The starting design was a minibinder of 88 residues, directed at an HMA domain-containing protein from Rubrobacteraceae.

Target sequence: MPDVTFLVSDFAGAEESEKLERALTRLEFVDLVNVDAEKGLIAVSYEGGEAELGRIESAIEEAGHTAEPSPGADPDVG

Starting design: ETAKISFLGDSTMRVVLRRGGKVRRYTFPASALDDEDGVASILAEIRAAAYDDDDDDDDEIARLFERMIRKARRFNARFKAELARRAQ

Predicted complex (target, then binder):
Amino acid sequence: MPDVTFLVSDFAGAEESEKLERALTRLEFVDLVNVDAEKGLIAVSYEGGEAELGRIESAIEEAGHTAEPSPGADPDVG
Amino acid sequence: ETAKISFLGDSTMRVVLRRGGKVRRYTFPASALDDEDGVASILAEIRAAAYDDDDDDDDEIARLFERMIRKARRFNARFKAELARRAQ
Repeated sequence: MPDVTFLVSDFAGAEESEKLERALTRLEFVDLVNVDAEKGLIAVSYEGGEAELGRIESAIEEAGHTAEPSPGADPDVG
Repeated sequence: ETAKISFLGDSTMRVVLRRGGKVRRYTFPASALDDEDGVASILAEIRAAAYDDDDDDDDEIARLFERMIRKARRFNARFKAELARRAQ
């Protein structure tokens, strides 16, 4: 069950955070999301592989942010 | 039916439950996951919503929510550890 973390700079505020949170939770394979605008970090727990990760990245970019996976995006919990 | 859990940082936890074409949303303090009384309250409220929909004290539904809450606690703990690493 993969987790991924994204670094996102220049979060615009709470409204952008909630919009992004909704966009990510609308993806059927996404189970858990944390959007922390103050710290510029997004964490997503999802079911699937690289195709699903690509959909997550696209959703972040469609919300107006650049998605850069964190170096700490390792497989964990299994 | 599906259950998703999301966080807005360390302040807010939101639960979205989709069941029978209905969508219900609940908001809890993220700190509710820090002790067992808070976890029990979240599970009781979610079970109450499920019960209202189908009038069934289904063990499978309870186990699904319990699993999701445990995953959310681990997920949030890993997220906090990542934040602490970045602060260094």

All structures and changes in binding described here were computed, not measured.

The binder's first strand paired with the target's sheet, I5 and F7 forming backbone hydrogen bonds with target D31, V33 and V35. On one side of this pairing, binder S6, L8 and R14 faced the target helix bearing S17, E18 and E21. On the other, the binder's third helix lay across the sheet, which it contacted with F75 and F79. Each step was compared with its parent, the best design up to that point.

## Step 1: S6D/N76I

Binder S6 hydrogen-bonded to target E21 and touched V33, while binder N76 hydrogen-bonded to target N34. With S6D/N76I, predicted affinity fell sharply, and the parent was kept. No reliable pose emerged. An aspartate beside E21 may have been repelled, although the two substitutions were not tested separately.

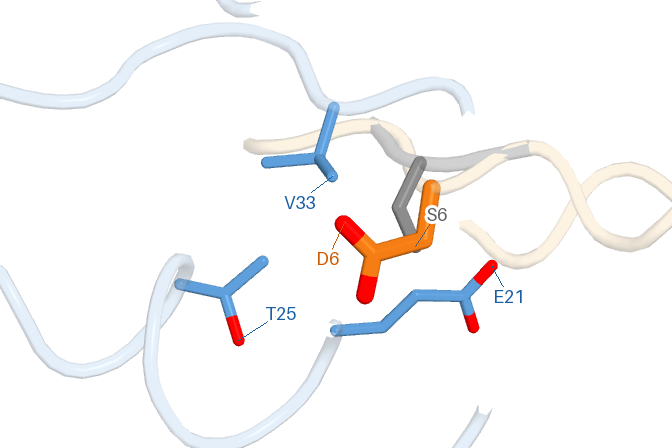
S6D near target E21, T25 and V33, with the old side chain gray, the new one orange and target residues blue. These views use one predicted model apiece and draw its polar contacts as dashes; only those that persist from model to model count as bonds in the text.

## Step 2: L8R/N76M

Binder L8 rested against target S17, E18 and E21, and N76 had its hydrogen bond to target N34. The prediction for L8R/N76M was, in a word, better, and it became the parent. R8 kept the S17 contact and formed a salt bridge with E21, whereas M76 only grazed N34. A positive charge plausibly suited this acidic helix better than leucine had.

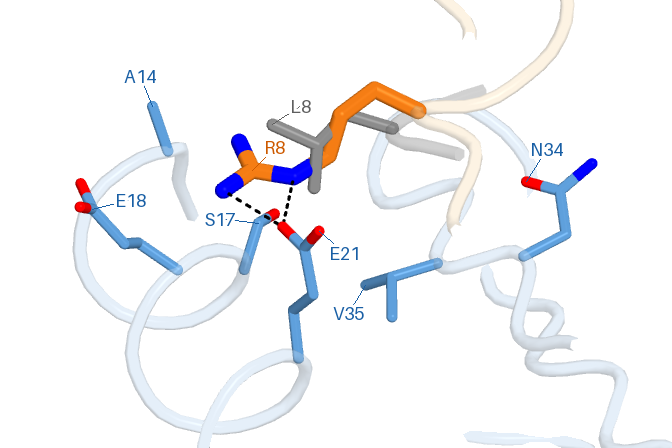
L8R with target S17, E18 and E21.

## Step 3: S6N/L83I

Binder S6 hydrogen-bonded to target E21, and binder L83 touched target K39 and L41. The S6N/L83I variant looked neither stronger nor weaker in the prediction and was not adopted. N6 touched E21 without the hydrogen bond, and I83 retained only K39, suggesting that neither lost interaction was essential.

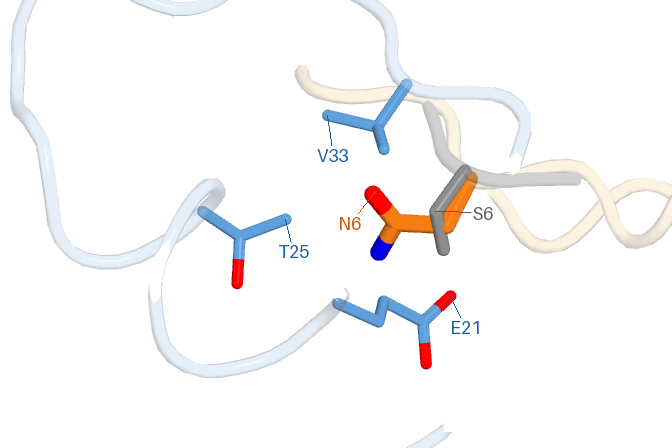
S6N with target E21, T25 and V33.

## Step 4: F7Y/F75I

Besides pairing strands, binder F7 leaned on target N34, while binder F75 covered target L32, V33, N34, A43, V44 and S45. With F7Y/F75I, modelled affinity fell, and the parent stood. The pose shifted. Y7 added hydrogen bonds to target E21 and N34, but I75 reached only target D3. The shorter, branched side chain probably could not cover the sheet as the ring had.

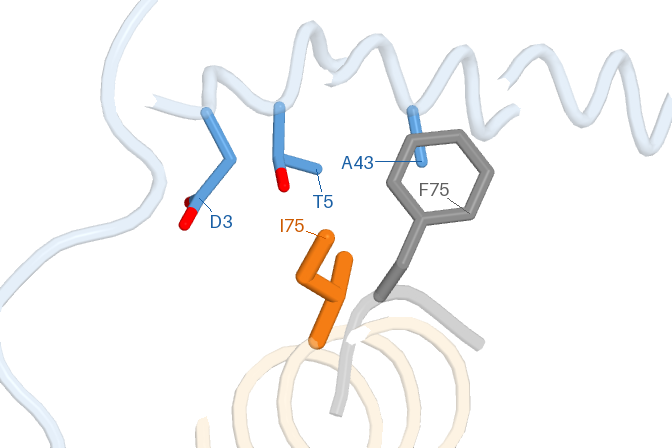
F75I with target D3, T5 and A43, the old binder overlaid on the new pose.

## Step 5: E1Q/S6A/V16I

Of the binder residues changed in E1Q/S6A/V16I, only S6 had a steady contact, with target E21. The computed verdict was an improvement, and all three substitutions were carried forward. A6 still touched E21, I16 reached target T25, and Q1 made no lasting contact. Isoleucine's extra carbon may have improved packing against the helix, though its contribution was not isolated. Binder R25 also came near target R22, a like charge.

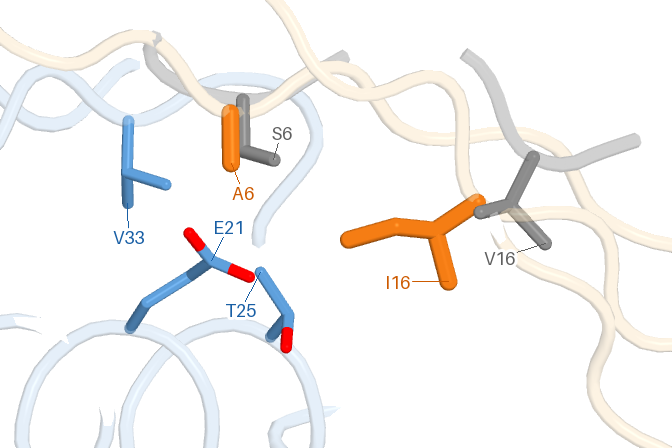
S6A and V16I with target E21, T25 and V33.

## Step 6: A6M/R8S/R78K

Binder A6 touched target E21, R8 now bridged to both E18 and E21, and R78 paired with target D3. The A6M/R8S/R78K variant was predicted to bind less well and was discarded. K78 preserved its salt bridge, but S8 offered only a hydrogen bond to E21, and binder R14 lost E18. M6 touched target T25, while binder I16 no longer did. Weaker charge pairing and crowding by methionine were both possible causes.

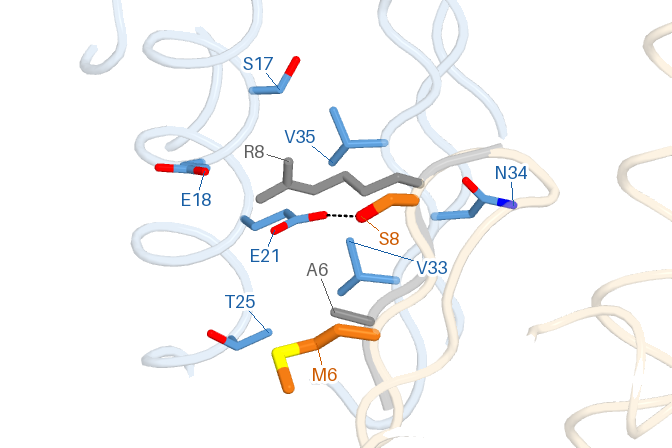
R8S and A6M with target S17, E18, E21 and T25.

## Step 7: F7A/R14I/E82L

Binder F7 lay against target N34, R14 formed salt bridges with target E18 and E21, and E82 hydrogen-bonded to target S70. With F7A/R14I/E82L, predicted affinity dropped steeply, leaving the parent in place. A7 maintained the strand pairing and L82 touched target T5, but I14 scarcely reached E21, and binder R8 lost E18. The missing salt bridges probably mattered, as might the removal of the F7 ring.

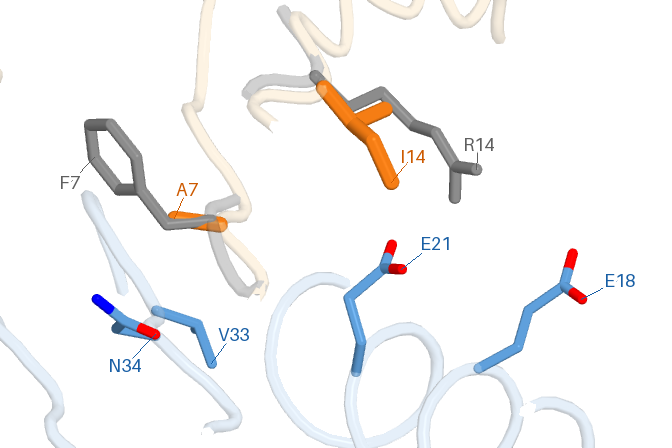
F7A and R14I with target E18, E21, V33 and N34.

## Step 8: D10L/D54R/K71R

The binder's loop residues D10 and D54 had no steady target contacts, and K71 touched only target M1. In short, D10L/D54R/K71R was a predicted gain, and it became the parent. R71 kept M1 and added salt bridges with target D31 and E47, which its broad guanidinium group seemed well suited to span. L10 and R54 made no steady contacts, but removing two negative charges may also have helped against an acidic target.

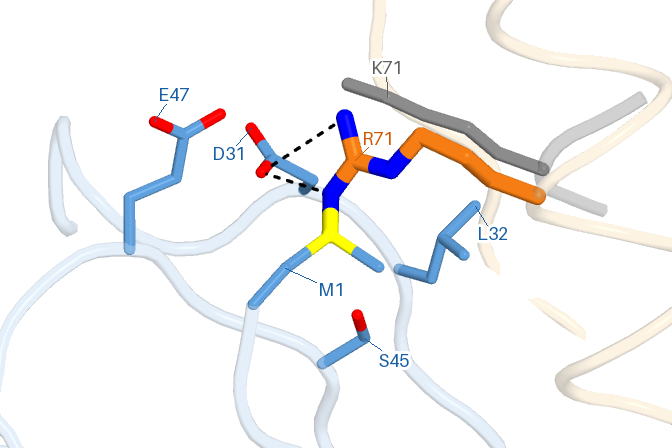
K71R with target M1, D31 and E47.

## Step 9: G20R/E66R/R74V

Binder G20, E66 and R74 had no regular contact with the target. The G20R/E66R/R74V variant looked equivalent to the parent in predicted binding and was set aside. The new residues also stayed off the interface, so the added positive charge apparently brought little at these positions.

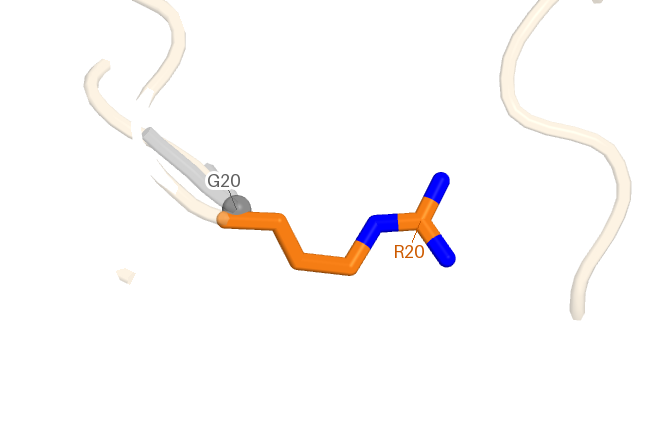
G20R, with no target residue close enough to be drawn.

## Step 10: G9I/R14L

The backbone of binder G9 hydrogen-bonded to target N34, and R14 bridged to target E18 and E21. With G9I/R14L, computed affinity fell a long way, and the parent remained. The variant could not be placed with confidence. Leucine could form no salt bridges, and isoleucine may have fitted poorly where glycine brought the loop close to the target.

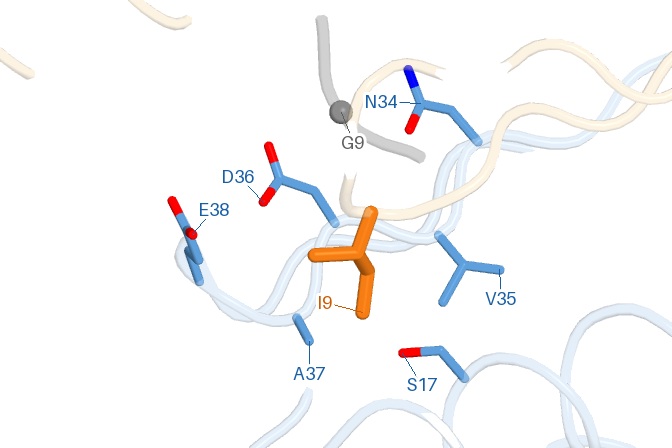
G9I near target N34, V35 and D36, the variant overlaid on the earlier design's pose.

## Step 11: A6S/G9R

Binder A6 touched target E21, and G9 had its backbone bond to target N34. The prediction for A6S/G9R was much worse, and it was rejected. S6 regained its hydrogen bond to E21, while R9 bonded to the backbone of target V35 instead of to N34. Since earlier parents had tolerated S6, G9R was the likelier cause, perhaps because the loop needed glycine's small size or flexibility.

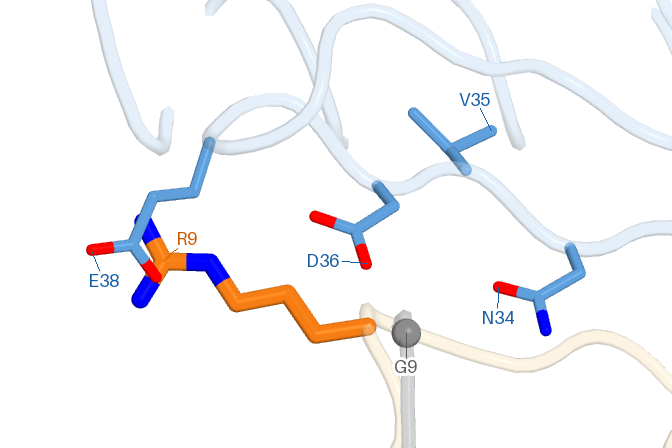
G9R with target N34, V35, D36 and E38.

## Step 12: S11T/G20R/E66R

Binder S11, G20 and E66 lacked steady target contacts. The S11T/G20R/E66R variant appeared to match the parent in modelled affinity and was not retained. As in step 9, none of the replacements engaged the target, which probably explained the result.

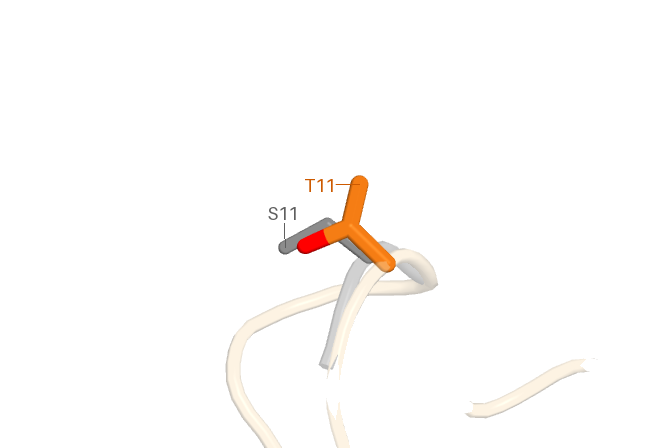
S11T, with no target residue near enough to be shown.

## Step 13: R14K/F75Q/L83I

Binder R14 paired with target E18 and E21, F75 covered the target's sheet, and L83 touched target K39. With R14K/F75Q/L83I, expected affinity declined, so the parent was kept. K14 and I83 preserved their predecessors' contacts, but Q75 only touched target A43 and hydrogen-bonded to S45. That polar bond seemed a poor exchange for broad aromatic packing.

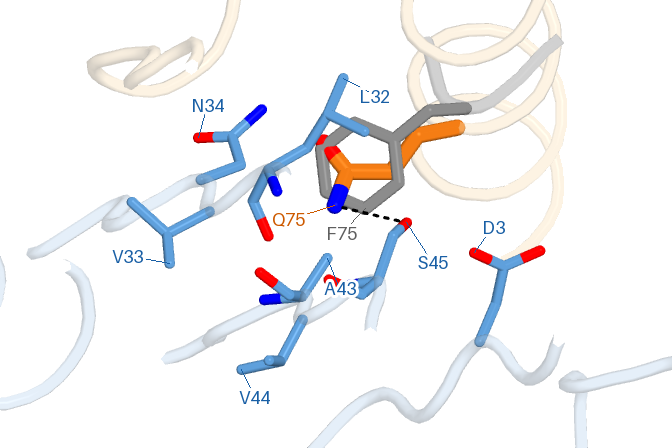
F75Q with target L32, N34, A43 and S45.

## Step 14: R71K/F75L/L83S

Binder R71 bridged to target D31 and E47, F75 lay on the sheet, and L83 met target K39. The predicted effect of R71K/F75L/L83S was a loss, and the parent stood. K71 kept both salt bridges, showing that lysine could make them too, and S83 still touched K39. L75 reached target D3, L32 and A43 but gave up V33, N34, V44 and S45, suggesting that hydrophobicity alone did not replace the ring.

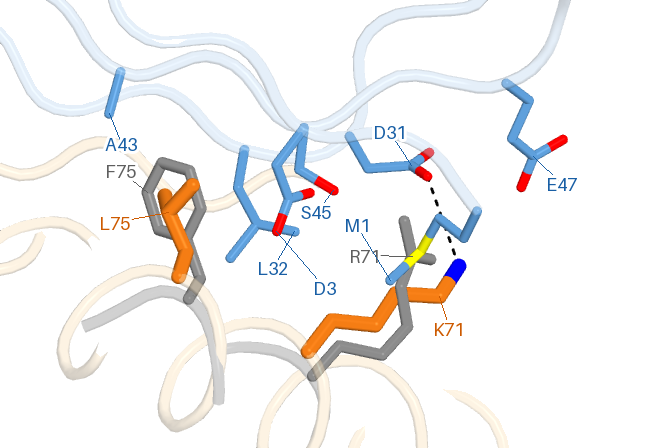
F75L and R71K with target D31, L32, A43 and E47.

## Step 15: R8Q/R71F/F75L

Binder R8 paired with target E18 and E21, R71 paired with target D31 and E47, and F75 spanned the sheet. The R8Q/R71F/F75L variant was modelled as a weaker binder and was dropped. Q8 kept just a hydrogen bond to E21, F71 touched only target M1, and L75 again covered less of the sheet. Any of these losses could have contributed.

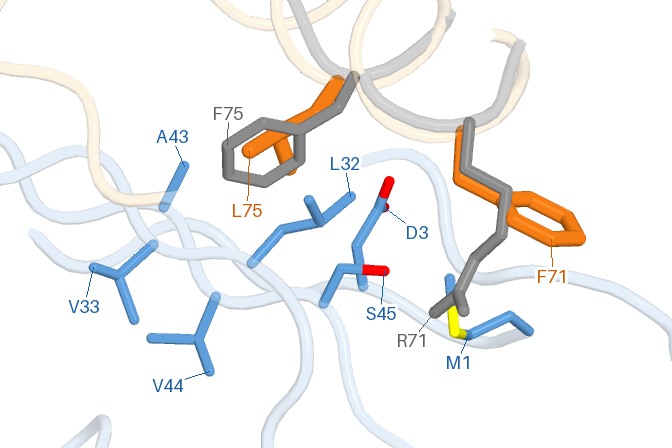
F75L and R71F with target M1, D3, L32 and A43.

## Step 16: F7H/R8Q/F75M

Binder F7 rested on target N34, R8 engaged the target's acidic helix, and F75 covered its sheet. With F7H/R8Q/F75M, predicted affinity fell heavily, and the parent was retained. No dependable pose was found. Altering the paired strand and the contacts on both sides of it may have left too little to hold the binder in place.

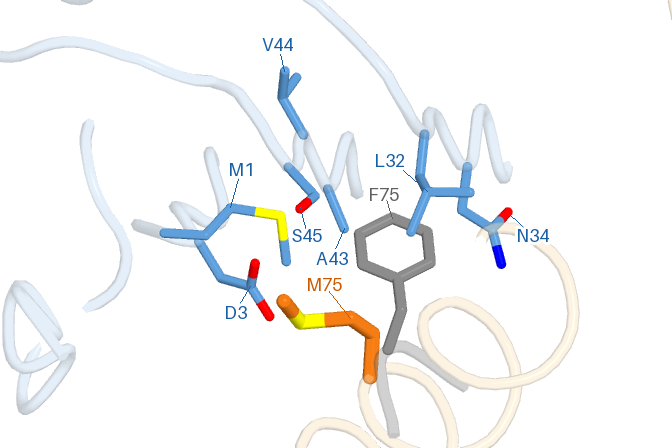
F75M near target L32, N34, A43 and S45, the variant overlaid on the earlier design's pose.

## Step 17: I5V/F75Y/M76V

Binder I5 touched target L32, F75 lay across the sheet, and M76 brushed target N34. The computed result for I5V/F75Y/M76V was worse, and it was not adopted. V5 kept its backbone bonds but lost L32, and V76 made no steady contact. Y75 hydrogen-bonded to N34 but covered less of the sheet, while binder F79 lost target N34, D36 and A43. The added hydroxyl may have disturbed the seating of both rings, although the smaller valines could share responsibility.

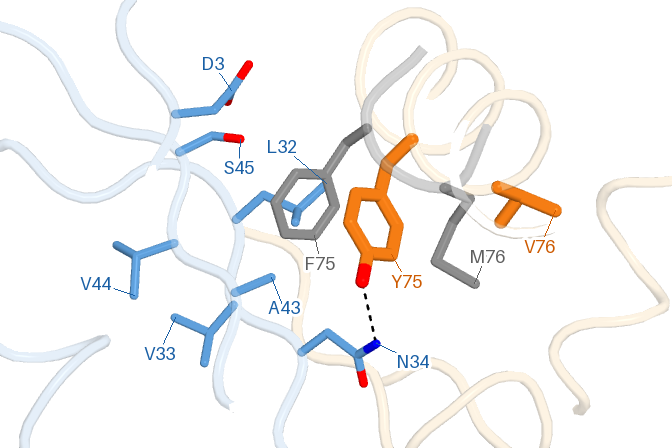
F75Y and M76V with target L32, N34 and A43.

## Step 18: K4R/R78Y/F79Y

Binder K4 hydrogen-bonded to the backbone of target T25, L27 and V30. Binder R78 paired with target D3, and F79 touched target N34, D36, L41 and A43. The K4R/R78Y/F79Y variant looked level with the parent in predicted binding, so the parent stayed. R4 bonded to the backbone of target L27, E28 and V30, Y78 traded the salt bridge for hydrogen bonds to target T5, and Y79 added a hydrogen bond to D36. The new interactions apparently just balanced those lost.

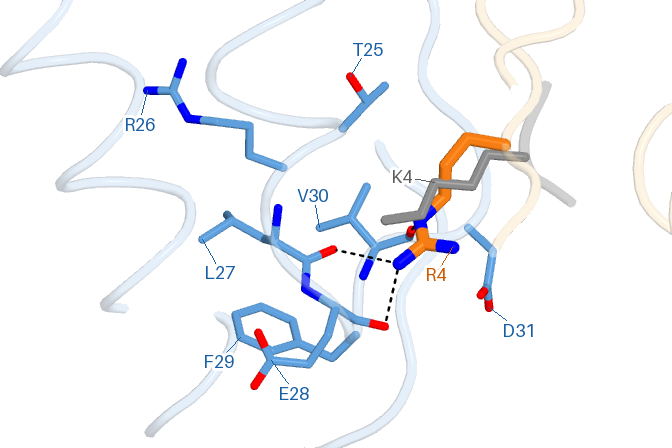
K4R with target T25, L27, E28 and V30.

## The resulting design

The best design was that of step 8, which carried E1Q/S6A/L8R/D10L/V16I/D54R/K71R/N76M. Its interface was modelled with confidence, and it was predicted to bind far better than the starting design.

Final sequence: QTAKIAFRGLSTMRVILRRGGKVRRYTFPASALDDEDGVASILAEIRAAAYDDRDDDDDEIARLFERMIRRARRFMARFKAELARRAQ

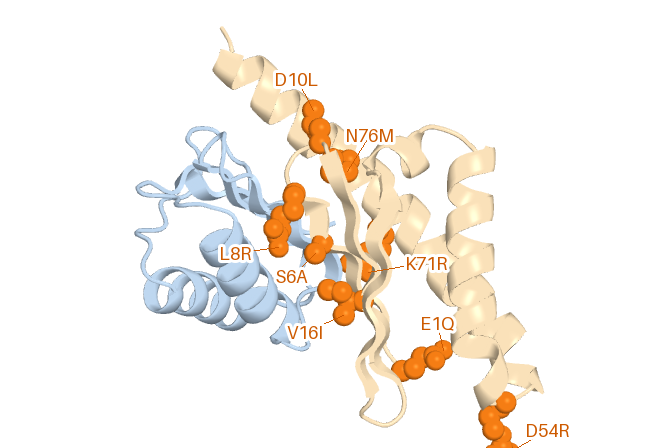
The final complex, with the target pale blue, the binder pale orange and the side chains that differ from the start as orange spheres.

## What the target asks of a binder

Because substitutions were always made in groups, the preferences at single positions remained inferences. The predictions favored a binder strand paired through I5 and F7 with target D31, V33 and V35, with a small, uncharged residue at position 6 and glycine at position 9. Beside that strand, they favored arginine at binder positions 8 and 14 against target E18 and E21, and isoleucine at position 16 against target T25.

On the binder's third helix, they favored a positive charge at position 71 for target D31 and E47, and phenylalanine at position 75 across the sheet. Every variant that replaced F75 was predicted to bind less well, even with tyrosine. There was more latitude at binder position 4, where lysine or arginine could bond to the target backbone, at position 79, which accepted phenylalanine or tyrosine, and at positions 78 and 83.

The changes to avoid, according to the predictions, were an acid or a bulky residue at binder position 6, a large side chain at position 9, and loss of the positive charges facing the target's glutamates. Variants that replaced F7 also fared poorly, while arginines at positions 20 and 66, away from the interface, brought no computed benefit.